# Side-chain changes in a nanobody against a hotdog fold thioesterase

Our target was a hotdog fold thioesterase from Saprospiraceae.

Target sequence: MKISQQVFEKMYRKDGFSQWLGIEAVEVNDGQCILKMTVRAEMLNGFDVAHGGIVYSLCDSAFAFACNSYNDLSVSVETSVTHCKAIKENDVLIAEAKLITHSKKIGTYQVIAKNQLDEIVAVFKGICYKTGKLFIE

Starting nanobody, numbered sequentially along the chain: QVQLVESGGGLVQAGGSLRLSCAASGSGTNFNVSGWYRQAPGKERELVAAIRLDFGIIYYADSVKGRFTISRDNAKNTVYLQMNSLKPEDTAVYYCAAKRRLEDDFYWGQGTQVTVSS

Every structure and binding effect you will meet here is a model prediction, and experiments might tell a different story.

## V33L

We began in the binder's CDR1, where Val33 rested against the target's Leu117, and swapped it for leucine. Predicted affinity was far lower, and the mutant could not be placed on the target with confidence. Leucine is just as hydrophobic but reaches farther, so the space beside Leu117 may have been too tight for it.

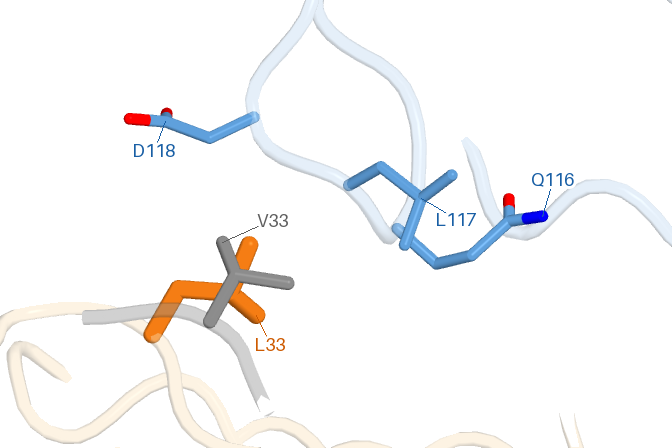
V33L near target Gln116, Leu117 and Asp118, with the old side chain in gray, the new one in orange and the target's residues in blue. Here and below, any dashes link polar atoms that lie close in one sampled model; the discussion ignores those that don't recur across predictions.

## A50H/F55P/Y59F

Next came three changes in CDR2. The binder's Ala50 had grazed target Gln116 and Leu117, Phe55 had lain against Val26 and Ile34, and Tyr59 had covered Asn90, Asp91 and Gln116. Together they were predicted to weaken binding greatly, and no reliable pose emerged. Added bulk at 50, proline's constraint on the backbone or the missing hydroxyl at 59 could each have been responsible.

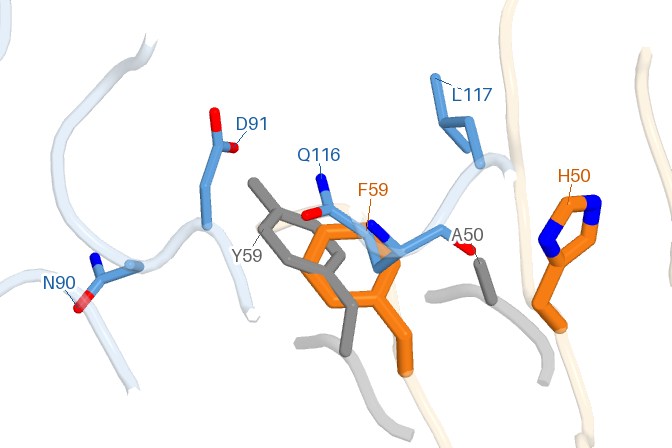
Y59F and A50H with target Asn90, Asp91, Gln116 and Leu117.

## I57S

Here serine replaced Ile57, a CDR2 residue that sat on the target's Val92 and Ile94. The mutant scored below the running best, which was still our starting design. Serine only brushed those two residues and Lys36. A small polar side chain probably left this hydrophobic stretch of strand poorly covered.

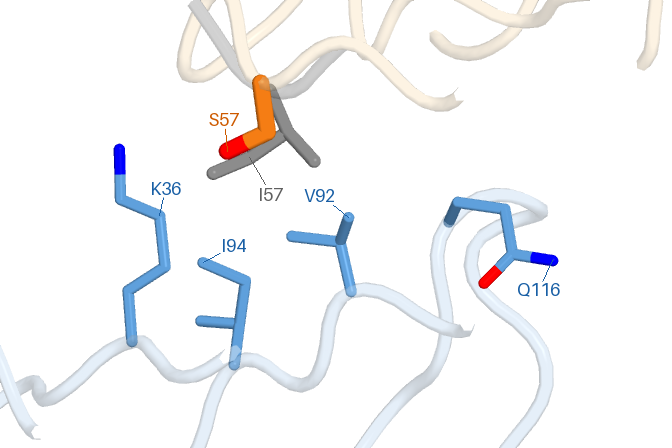
I57S with target Lys36, Val92, Ile94 and Gln116.

## Y59H

Now histidine alone took the place of the binder's Tyr59, the ring lying across target Asn90, Asp91 and Gln116. The predicted effect was strongly negative. Histidine still met Asn90 and Gln116, and even made a hydrogen bond to the Asn90 backbone, but it lost Asp91. Apparently that bond could not make up for a smaller, more polar ring.

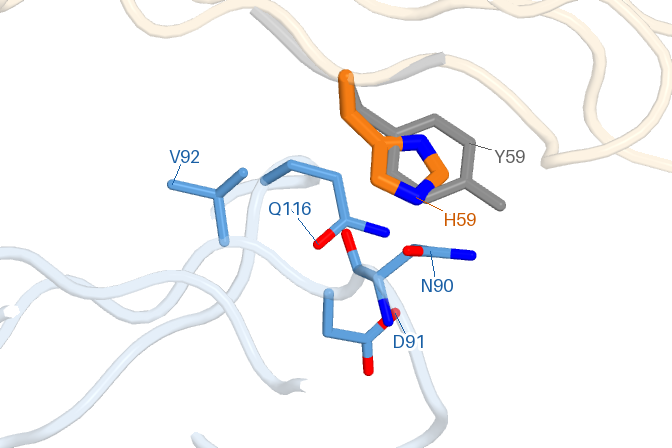
Y59H with target Asn90, Asp91, Val92 and Gln116.

## R52K/F55L/K99L

In CDR2, Arg52 had formed a salt bridge with target Asp118, bonded to the Asn115 backbone and leaned on Gln116, while Phe55 covered Val26 and Ile34. In CDR3, Lys99 had donated a hydrogen bond to the backbone of target Leu117. Changing all three was expected to reduce affinity sharply.

Lys52 and Leu55 kept their predecessors' partners, but Leu99 hardly reached Leu117 and had no side-chain donor to offer. That lost bond was a plausible culprit, although the other changes and some shifts in CDR2 packing could have contributed.

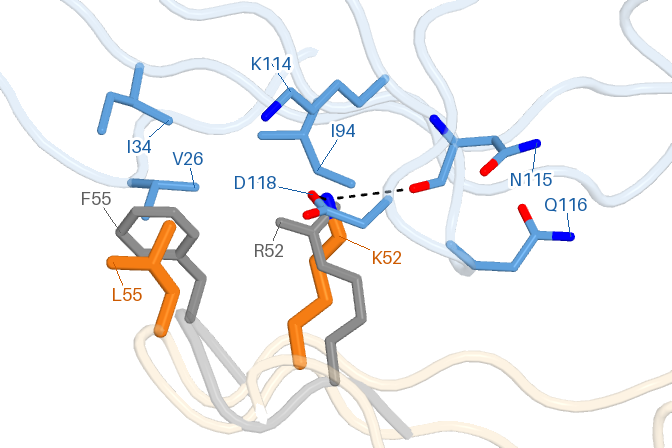
R52K and F55L with target Val26, Ile34, Asn115, Gln116 and Asp118.

## L102G

Leu102, in CDR3, had no consistent contact with the target, and this mutant cut it back to glycine. Predicted affinity was higher, so L102G entered the running best. Glycine made only glancing contact with target Asp118, while the binder's Phe55 picked up Ile94. Those contacts did little to explain the gain; perhaps glycine let the loop settle more comfortably.

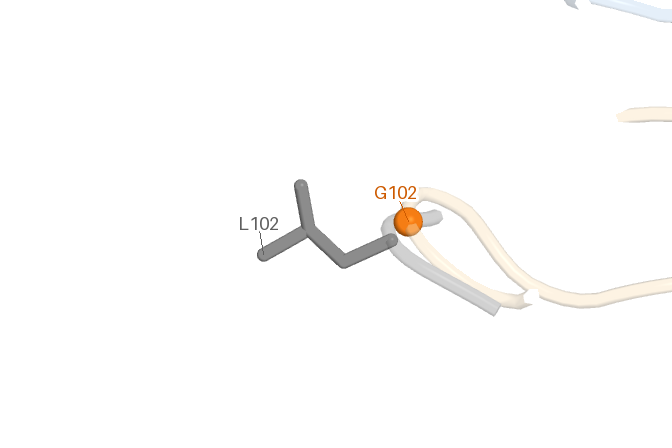
L102G, with no target residue near enough to be drawn.

## Y59P/G102S/F106M

On that background, we had Tyr59 over target Asn90, Asp91 and Gln116, Gly102 skimming Asp118, and CDR3's Phe106 against Leu117. With all three replaced, the mutant scored far below the running best.

Pro59 retained only Gln116, Met106 found no stable partner, and the framework's Lys65 lost its hydrogen bond to target Asn90. Ser102 and Lys99 gained backbone-mediated hydrogen bonds with Asp118, but these seemingly could not offset the removal of two aromatic rings.

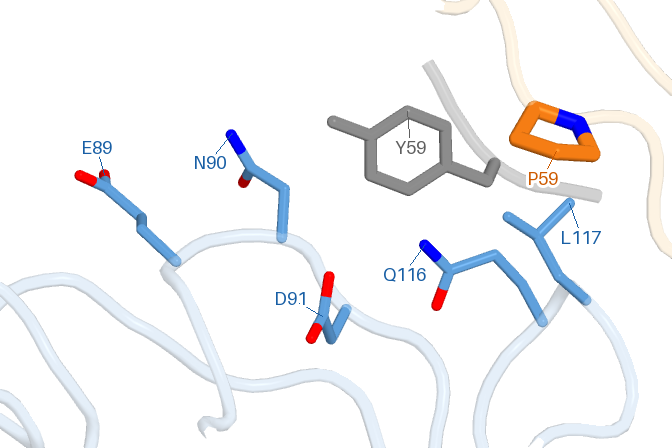
Y59P with target Glu89, Asn90, Asp91, Gln116 and Leu117.

## N32A/R52L/I57V

CDR1's Asn32 had hydrogen-bonded to target Asp118, and Arg52 had held both its salt bridge to that residue and its bond to Asn115. Ile57 had touched Val92, Ile94 and Gln116. This combination was predicted to strengthen binding, and all three changes were carried forward.

The polar bonds from 32 and 52 were gone. Instead, Leu52 lay against target Ile94, Gln116 and Asp118, and Val57 against Lys36 and Ile94. The binder's Tyr59 traded Asp91 for Val92, and Tyr60 gained a backbone hydrogen bond to Asn90. Exposed polar bonds compete with water, so closer packing may have been worth more, though no single change could claim the credit.

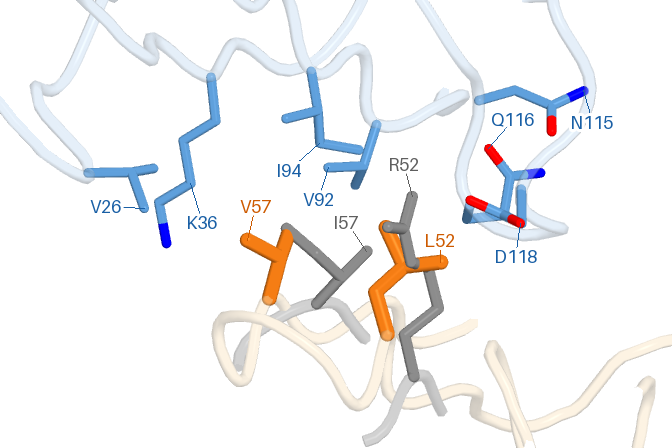
R52L and I57V with target Lys36, Val92, Ile94, Asn115, Gln116 and Asp118.

## Y59Q

The binder's Tyr59 now spanned target Asn90, Val92 and Gln116, and this time it became glutamine. Predicted affinity was much lower, with no trustworthy pose to inspect. Glutamine can make hydrogen bonds, but presumably it could not supply the broad, flat surface of the ring.

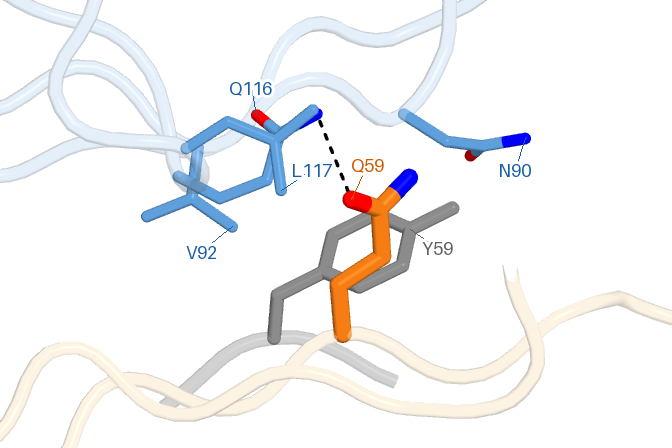
Y59Q with target Asn90, Val92, Gln116 and Leu117.

## L52Q/I58V/F106Y

Before these changes, Leu52 had nestled against target Ile94, Gln116 and Asp118, its CDR2 neighbour Ile58 had just reached Val92, and Phe106 had rested on Leu117. The predicted effect was negative.

Gln52 held on to Ile94 alone, and Val58 remained peripheral. Tyr106 exchanged its packing on Leu117 for a hydrogen bond to that residue's backbone. Thinner nonpolar contact at 52 or 106 was a likely cause, but we could not separate the two.

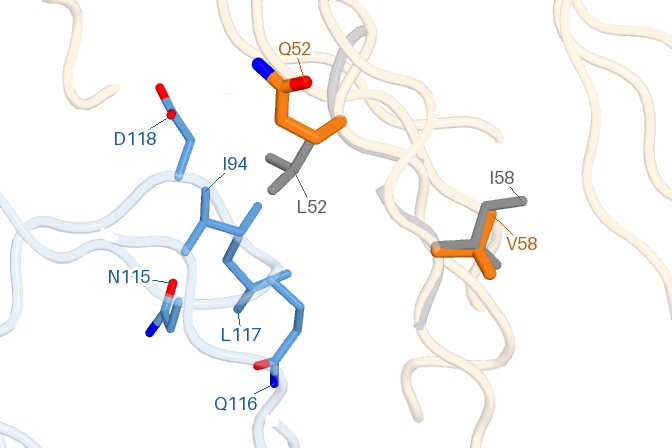
L52Q and I58V with target Ile94, Asn115, Gln116, Leu117 and Asp118.

## K99H

This mutant put histidine in place of Lys99, the CDR3 residue bonded to the backbone of target Leu117. It was expected to reduce affinity severely, and its position on the target was uncertain. Histidine, like the leucine tried earlier, lacks lysine's long, flexible arm and charged tip, which may be what it takes to reach that backbone.

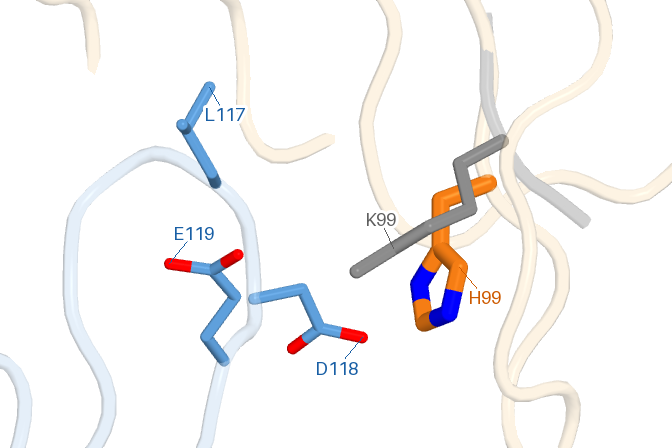
K99H with target Leu117, Asp118 and Glu119.

## Y59N

Asparagine was the next substitute for the binder's Tyr59, with its contacts to target Asn90, Val92 and Gln116. The mutant scored well below the running best and yielded no dependable pose. With histidine and glutamine, this suggested that a polar group was not enough here, and that the site needed the size of tyrosine's ring.

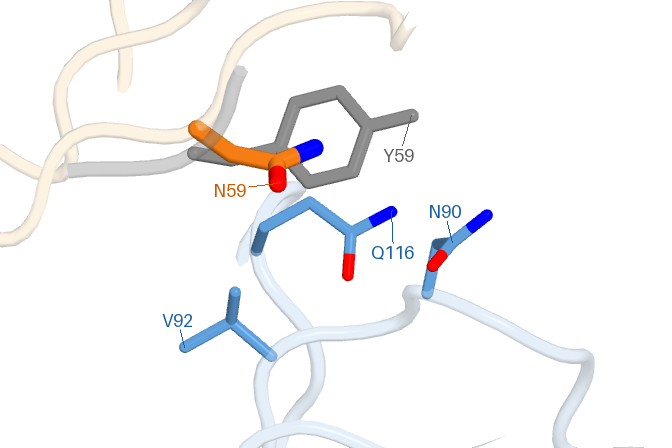
Y59N with target Asn90, Val92 and Gln116.

## F55Y

Back in CDR2, Phe55 lay on the target's Val26 and Ile34, and tyrosine added a hydroxyl to its ring. The change was expected to enhance affinity, and it joined the running best.

Tyr55 sat on Ile34 and Ile94 and hydrogen-bonded to Glu96, while the binder's Leu52 and Val57 gave up their contacts with Ile94. The likely advantage was that one side chain now served both a hydrophobic patch and the carboxylate at its edge.

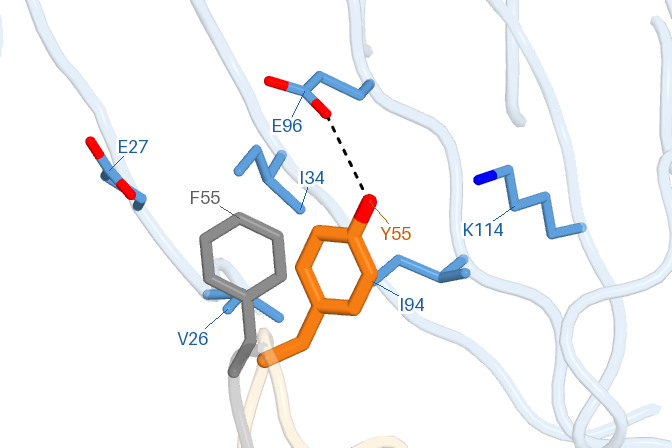
F55Y with target Val26, Ile34, Ile94 and Glu96.

## A32L/V57I/F106T

At this point the binder's Ala32 touched target Asp118, Val57 touched Lys36, and Phe106 touched Leu117. Enlarging the first two and shrinking the third was predicted to weaken binding substantially.

Leu32 stayed on Asp118, and Ile57 spread across Lys36, Val92, Ile94 and Gln116. But Thr106 lost hold of Leu117, Leu52 left Gln116, and Tyr60 lost its backbone bond to Asn90. The missing ring at 106 may have mattered, as may the rearranged CDR2. Notice that more contacts at one position did not guarantee a better design.

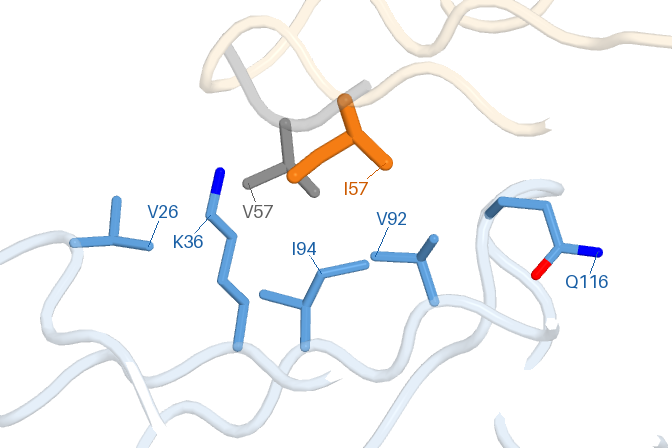
V57I with target Val26, Lys36, Val92, Ile94 and Gln116.

## A50D

Ala50, at the base of CDR2, made only light contact with target Gln116. With aspartate there, the predicted effect was heavily negative, and no convincing complex was found. My reading is that this small residue occupied a confined spot where extra bulk, and especially a charge shielded from water, was costly. That would also fit the mutant that included A50H.

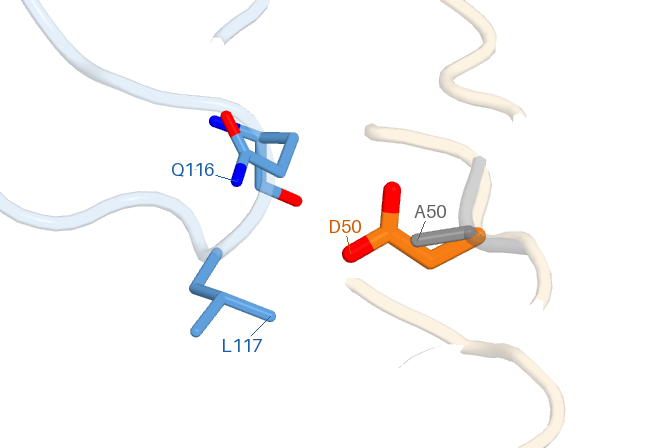
A50D laid onto the earlier design's pose, with target Gln116 and Leu117.

## I58Y

The binder's Ile58, which scarcely met target Val92, was exchanged for tyrosine. Predicted affinity was essentially unchanged, and the running best kept its isoleucine. Tyr58 was just as marginal a contact, although Leu52 and Val57 regained target Ile94. This side chain probably pointed away from the interface, where a ring had little to add.

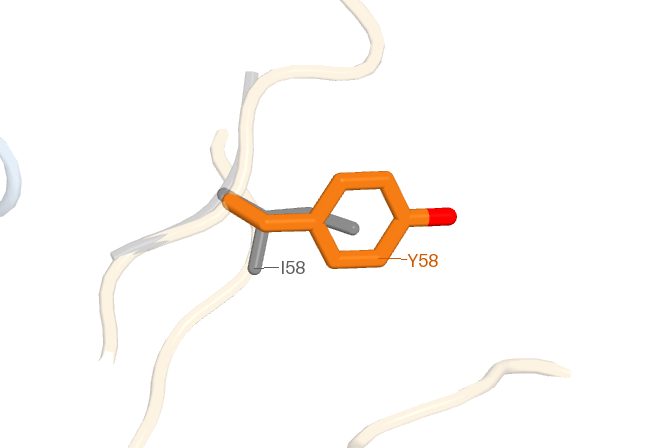
I58Y, with no target residue close enough to appear.

## V57G

Here glycine replaced the binder's Val57, which leaned on target Lys36. The mutant scored far below the running best. Glycine only skimmed Lys36 and Val92, and its neighbours shifted: Leu52 moved from Asp118 to Val92, and Tyr59 lost Val92. As with serine, the position seemed to miss a branched hydrophobic side chain, and glycine may also have loosened CDR2.

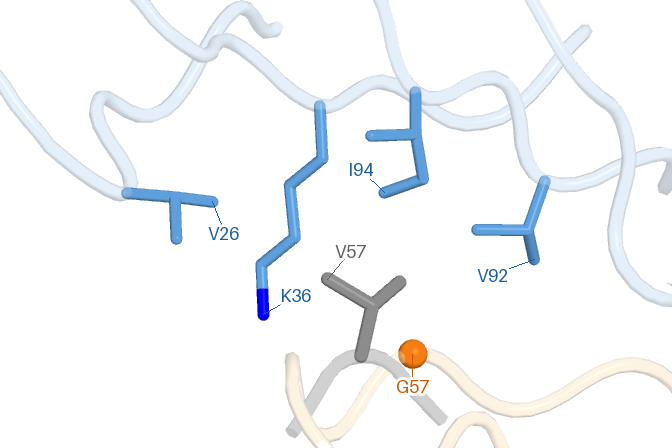
V57G with target Val26, Lys36, Val92 and Ile94.

## The final design and what the target wants

The best design overall carried N32A/R52L/F55Y/I57V/L102G. Its predicted affinity was far higher than the starting nanobody's, and its interface was modelled with confidence.

Final sequence: QVQLVESGGGLVQAGGSLRLSCAASGSGTNFAVSGWYRQAPGKERELVAAILLDYGVIYYADSVKGRFTISRDNAKNTVYLQMNSLKPEDTAVYYCAAKRRGEDDFYWGQGTQVTVSS

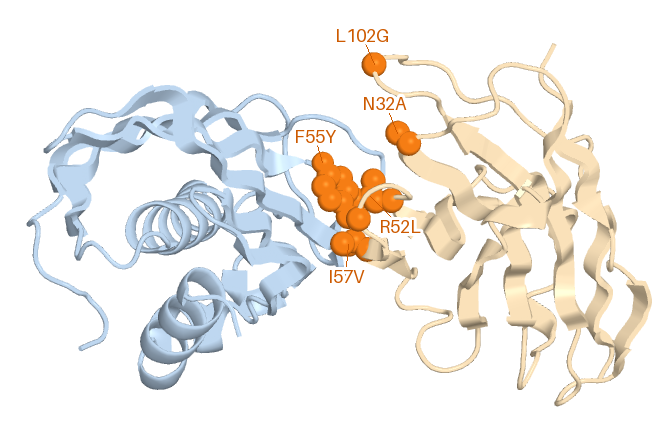
The whole final complex, with the target in pale blue, the binder in pale orange and the side chains that differ from the start as orange spheres.

So what did the predictions favor? Around the target's Leu117 loop, they favored hydrophobic cover from the binder's Val33, Leu47 and Phe106, with Lys99 reaching the backbone. Leu47 was never varied, and Phe106 was changed only in combinations, all of which fared worse. Target Asp118 did not require a salt bridge, since Ala32 and Leu52 served there as part of a joint change.

Along the target's strands, they favored tyrosine at binder position 55, covering Ile34 and Ile94 while bonding to Glu96, and a branched hydrophobic residue such as valine at 57. Tyr59, across target Asn90, Val92 and Gln116, had no successful substitute, and the framework's Tyr60 and Lys65 added hydrogen bonds to Asn90. At the margins, glycine was preferred to leucine at 102, and position 58 tolerated a ring.

What the predictions disfavored was extra length at binder position 33, bulk or charge at 50, serine or glycine at 57, smaller polar residues at 59, and the loss of lysine at 99.